# Side-chain swaps in a minibinder against a molybdopterin synthase subunit

The starting design was an 88-residue minibinder that laid two helices against its target, the sulfur carrier subunit of molybdopterin synthase from Agaricomycetes. All structures and binding effects described here are model predictions, and experiments might show something different.

Target sequence: MSQPDITVLYFAAASTATGLTEQLVTLPASQYPLSSLSGFLVSLHPDVGLDKILQSSQWSVNAEMVDNVEEVVLKGGEEVAVICPVSGG

Starting binder: PSEAEREAVQLARLSIRMLGRVEEAIATESAKTVYKRYRAAVNVIAMFKSDLYEKDYRQIAQQARDVAEAVRDSEYRGKALQEFKKLQ

On the binder's first helix, Glu7, Gln10, Leu11 and Leu14 gathered around target Phe11, while Arg17 and Arg21 formed salt bridges with target Glu79 and Glu64. The second helix set Ala40, Val44, Met47 and Phe48 along a hydrophobic stretch that included target Met65, Ile83 and Val86. Each trial made one swap in the template, meaning the best design up to that point.

1. E7V weakened the modelled interaction. On the first helix, binder Glu7 had rested against target Phe11 and formed hydrogen bonds with Ser15 and the backbone of Ala12. Valine, which has no polar side-chain atoms, traded all of this for a contact with target Thr21, and binder Arg6 lost its own contact there.

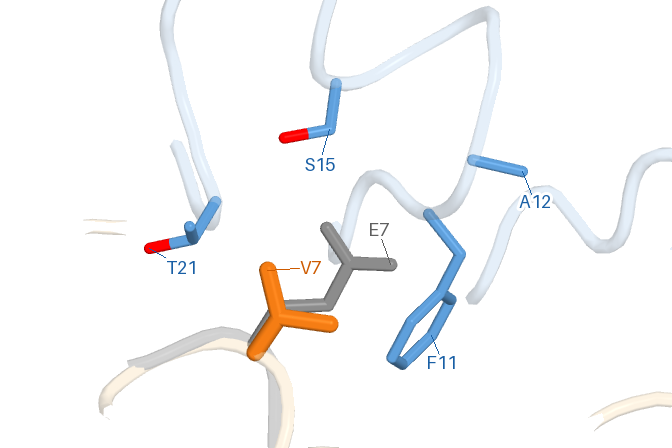
E7V near target Phe11, Ala12, Ser15 and Thr21, with the old side chain gray, the new one orange and target residues blue. In every panel, a dashed line is a polar contact in that particular model; some don't hold up in repeat predictions, and the text doesn't count them.

2. With E7I, predicted affinity decreased sharply. Isoleucine also lay against target Thr21 and gave up the contacts with Phe11, Ala12 and Ser15. Both results suggest that a branched hydrocarbon cannot replace glutamate's hydrogen bonds, and Glu7 stayed.

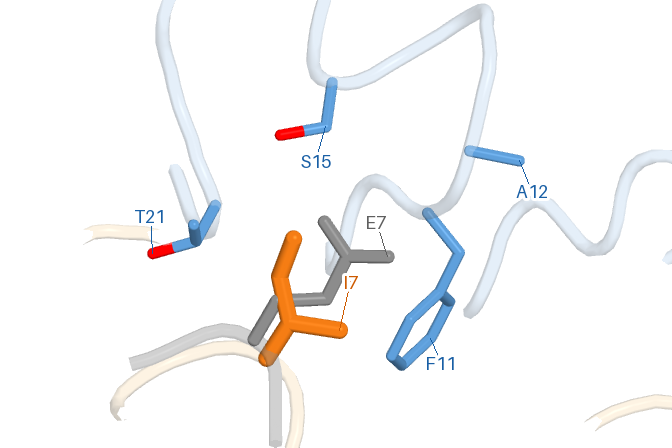
E7I beside target Phe11, Ala12, Ser15 and Thr21.

3. R17W, further along the first helix, made the modelled interaction much weaker. Binder Arg17 had lain across target Ala63 and paired with Glu79. The variant could not be placed reliably on the target, so its contacts offer no explanation, and the swap was dropped.

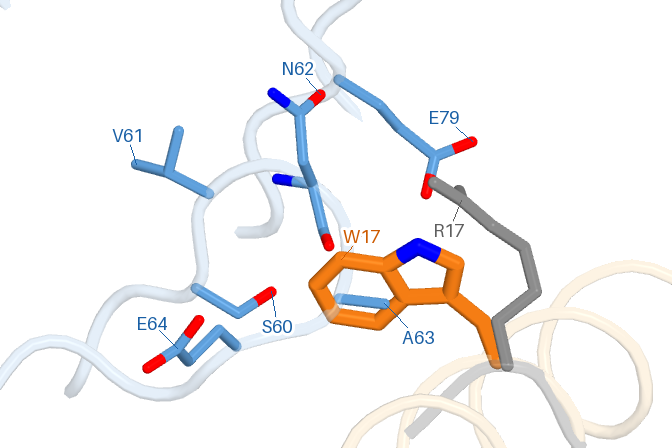
R17W overlaid on the template's pose, near target Asn62, Ala63, Glu64 and Glu79.

4. Predicted affinity increased with F48Y on the second helix. Binder Phe48 had touched target Phe11, Ile83 and Val86. Tyrosine kept the last two and added a hydrogen bond to the backbone of target Cys84, while binder Arg6 eased away from target Thr21. The hydroxyl probably helped by reaching a polar backbone group beside the hydrophobic patch. This variant became the template.

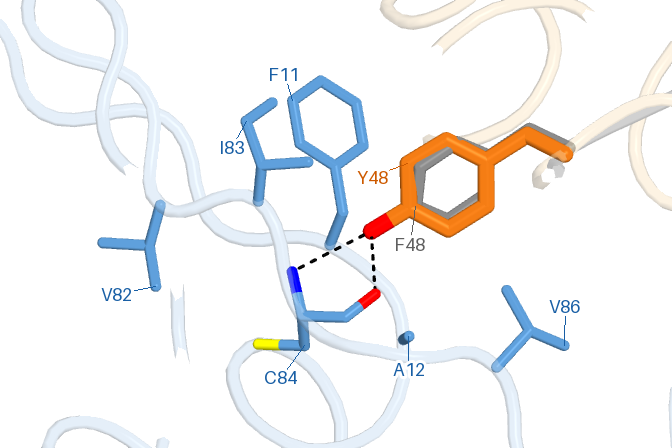
F48Y among target Phe11, Ile83, Cys84 and Val86.

5. R17I caused a large decrease in predicted affinity. Isoleucine preserved the contact with target Ala63 but could not form the salt bridge to Glu79. Either the lost charge pair or a greasy group in polar surroundings could have been responsible, and this trial alone could not separate them.

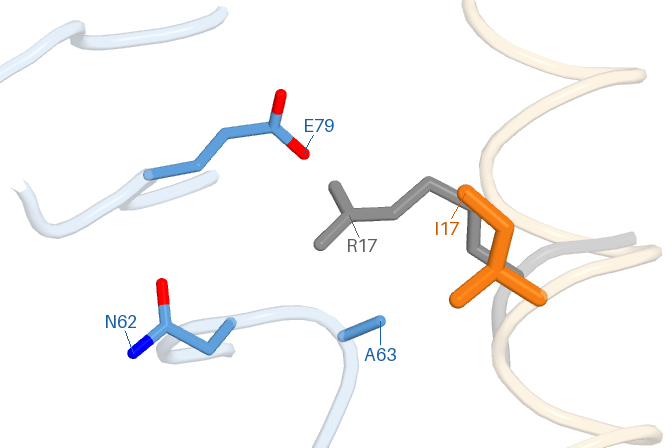
R17I with target Asn62, Ala63 and Glu79.

6. R6E left the modelled interaction about as strong as before. Binder Arg6, early in the first helix, had only grazed target Thr21, whereas glutamate settled against it and made a hydrogen bond. Binder Tyr48 meanwhile lost contact with target Ile83, possibly offsetting the gain. The template kept Arg6.

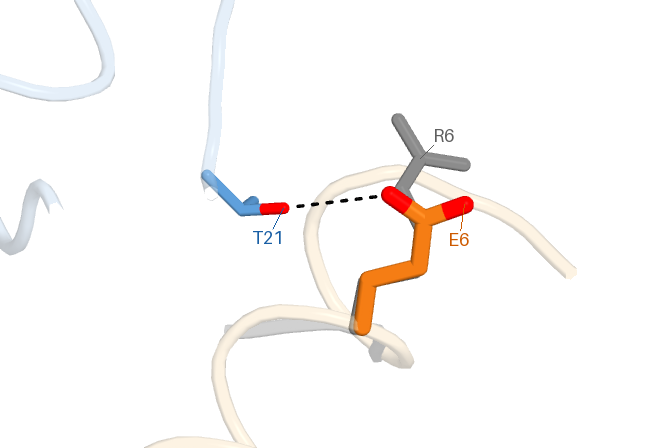
R6E next to target Thr21.

7. The modelled interaction got weaker with A40V. At this second-helix position, both alanine and valine touched target Met65, and binder Met47 even gained a contact with target Val86. Those contacts do not explain the decline, though a branched side chain may fit poorly so close to Met65.

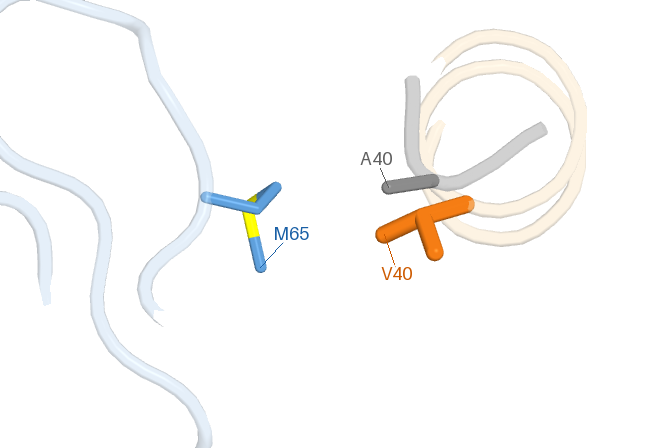
A40V facing target Met65.

8. After R21L, predicted affinity was essentially unchanged. Binder Arg21 had offered a hydrogen bond to the backbone of target Asn62 and a salt bridge to Glu64. Leucine instead leaned on target Ala63, and binder Met47 reached target Ile83. New hydrophobic contact may have balanced the lost polar bonds, and the swap was not kept.

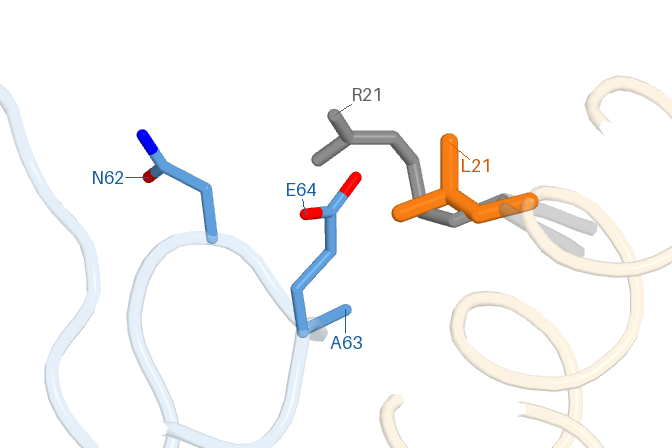
R21L alongside target Asn62, Ala63 and Glu64.

9. A40I greatly weakened the modelled interaction. Isoleucine still met target Met65, and binder Tyr48 picked up a contact with target Ala12. With alanine ahead of valine and isoleucine faring very poorly, limited room is the likely reason. Ala40 remained.

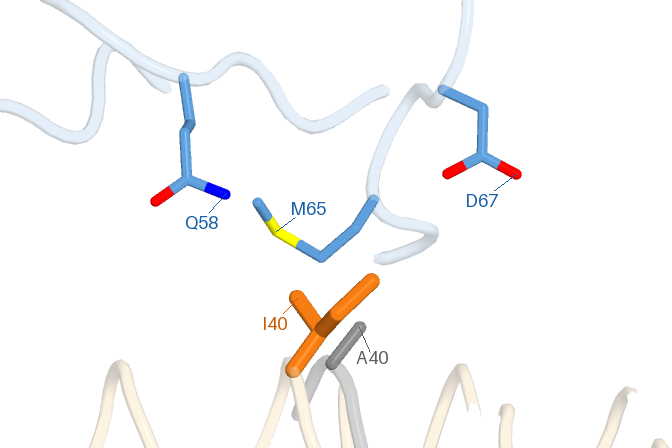
A40I near target Gln58, Met65 and Asp67.

10. E3L, at the start of the first helix, strengthened the modelled interaction. Binder Glu3 had only skimmed the target surface around Ser15, Thr16 and the following loop. Leucine nestled against that loop's Leu20 and Thr21, and binder Arg6 regained its contact with target Thr21. Closer packing or removal of the charge could account for the gain, and Leu3 joined Tyr48 in the template.

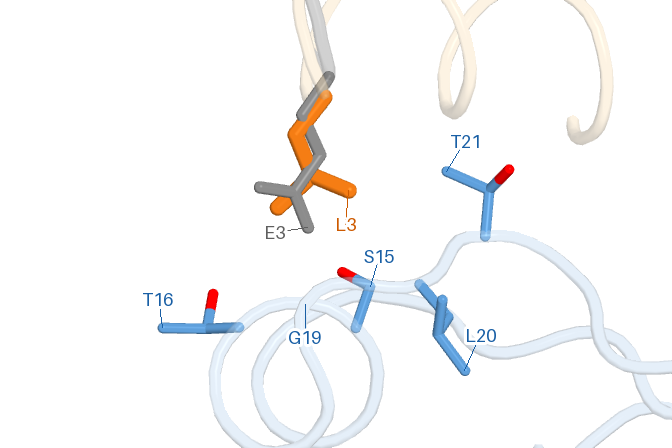
E3L with target Ser15, Thr16, Gly19, Leu20 and Thr21.

11. R37K made little difference to predicted affinity. On the second helix, lysine maintained the salt bridge to target Glu64, though without arginine's additional packing against it. Either positive side chain appeared adequate, and Arg37 stayed.

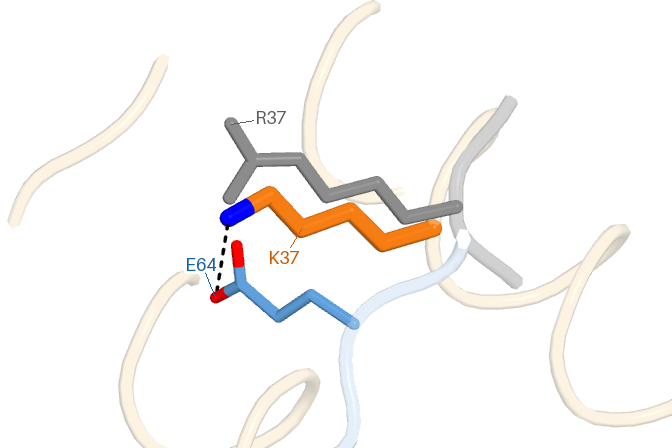
R37K opposite target Glu64.

12. Predicted affinity held steady with K49R. Neither side chain made lasting contact with the target from this second-helix position, and the charge was conserved, so there was little to alter at the interface. The template retained Lys49.

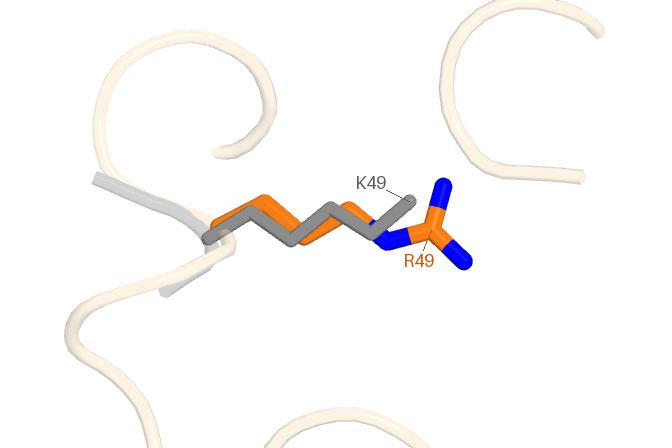
K49R, with no target residue close enough to be drawn.

13. With Y48W, the modelled interaction became far weaker. In the template, binder Tyr48 touched target Phe11, Ile83 and Val86 and bonded to the backbone of Cys84. Tryptophan retained only the Ile83 contact, and binder Leu3 also lost target Leu20. The larger ring system probably could not sit as tyrosine did, and it had no hydroxyl to offer.

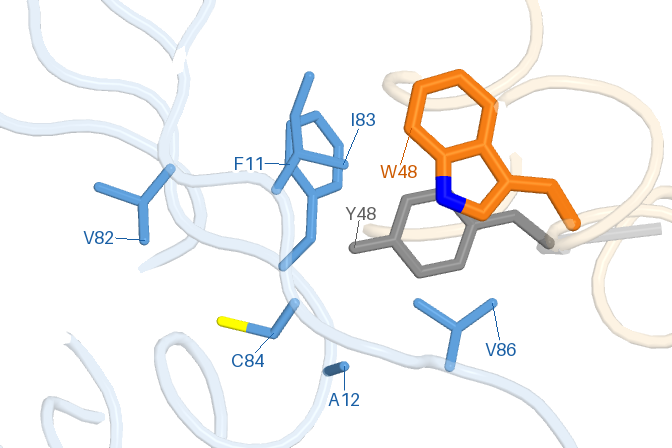
Y48W among target Phe11, Ile83, Cys84 and Val86.

14. L11M had no appreciable effect on predicted affinity. Methionine took over leucine's contact with target Phe11, although binder Arg17 and Arg21, on the same helix, no longer rested on target Ala63. The aromatic ring seemed to accept either hydrophobic partner, and Leu11 was kept.

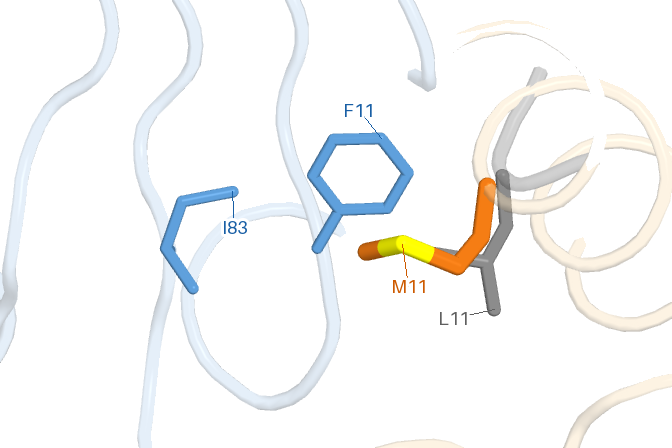
L11M beside target Phe11 and Ile83.

15. D51L increased predicted affinity. On the second helix, binder Asp51 had brushed target Val86, and leucine made similarly faint contact with target Ala12. Elsewhere, binder Leu3 gained target Gly19. These small shifts do not clearly explain the result, but removing a charge beside a hydrophobic patch may have helped. Leu51 entered the template.

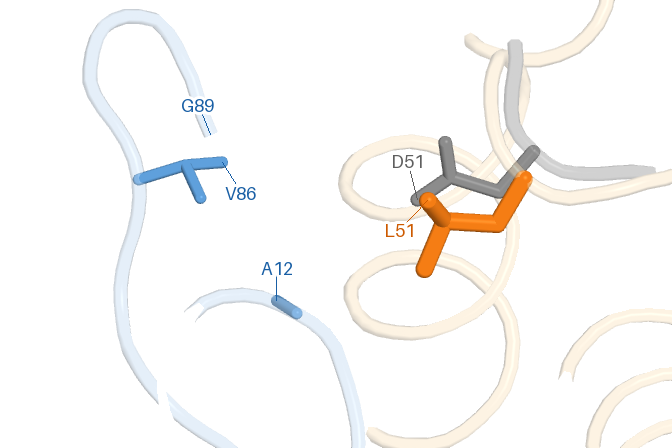
D51L near target Ala12, Val86 and Gly89.

16. R17N left predicted affinity roughly where it was. Asparagine lost the salt bridge to target Glu79 and hardly reached Ala63, so that bridge was apparently dispensable in this template. The earlier penalties for tryptophan and isoleucine therefore more plausibly came from hydrophobic bulk near polar target residues. Arg17 remained in place.

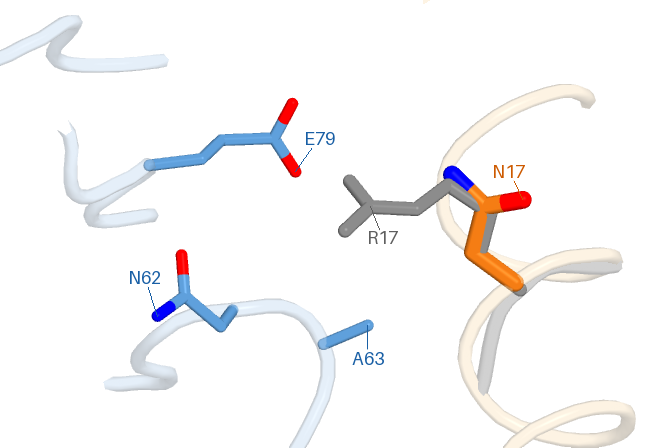
R17N with target Asn62, Ala63 and Glu79.

17. With L3Q, the modelled interaction stayed about the same. Binder Leu3 had lain against target Gly19 and Leu20, while glutamine touched Gly19 and Thr21 and formed a hydrogen bond to the backbone of Ser15. Since a neutral polar residue served as well, the benefit over glutamate may have owed more to losing the charge than to hydrophobicity. The template kept Leu3.

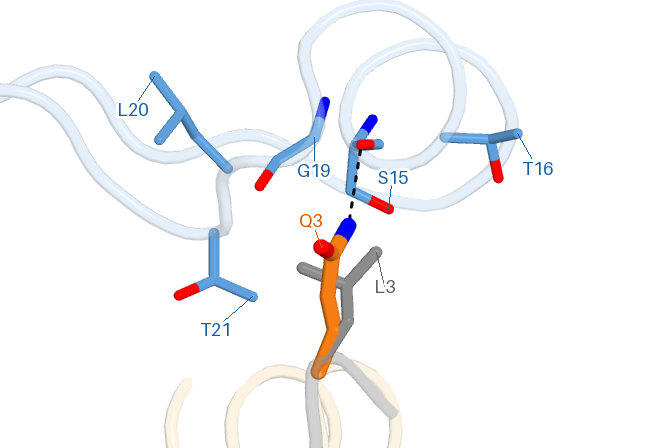
L3Q with target Ser15, Thr16, Gly19, Leu20 and Thr21.

The best design overall was E3L/F48Y/D51L, with a confidently modelled interface and a much higher predicted affinity than the start.

Final binder: PSLAEREAVQLARLSIRMLGRVEEAIATESAKTVYKRYRAAVNVIAMYKSLLYEKDYRQIAQQARDVAEAVRDSEYRGKALQEFKKLQ

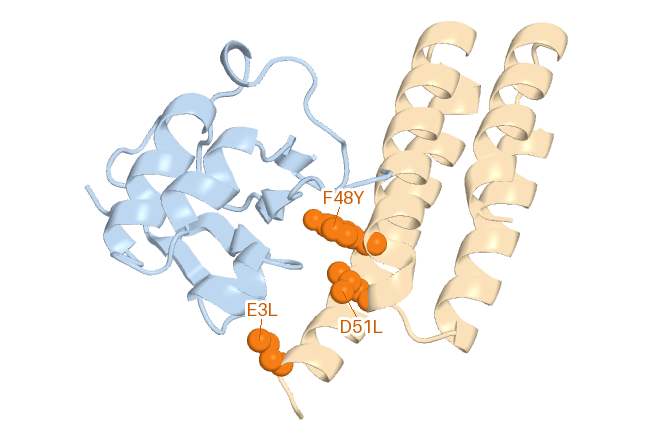
The final complex, with the target pale blue, the binder pale orange and the E3L/F48Y/D51L side chains as orange spheres.

Against this target, the predictions favor a hydrophobic center with well-placed hydrogen bonds around it. Binder Leu11, Leu14, Met18, Val44 and Met47 covered target Phe11, Ala63, Met65, Ile83 and Val86, although of these binder residues only Leu11 was varied. The clearest preferences were for glutamate at binder position 7, bonding to target Ala12 and Ser15, tyrosine at 48, reaching the backbone of target Cys84, and a small alanine at 40, against target Met65.

At the edges, the predictions favor uncharged residues over the original acids: leucine or glutamine at binder position 3, and leucine at 51. Position 17 did best with a polar side chain, either arginine or asparagine, while positions 6, 21, 37 and 49 each tolerated the one alternative tried. The binder swaps predicted to cost affinity, and so the ones to avoid, were valine or isoleucine at 7 or 40, isoleucine or tryptophan at 17, and tryptophan at 48.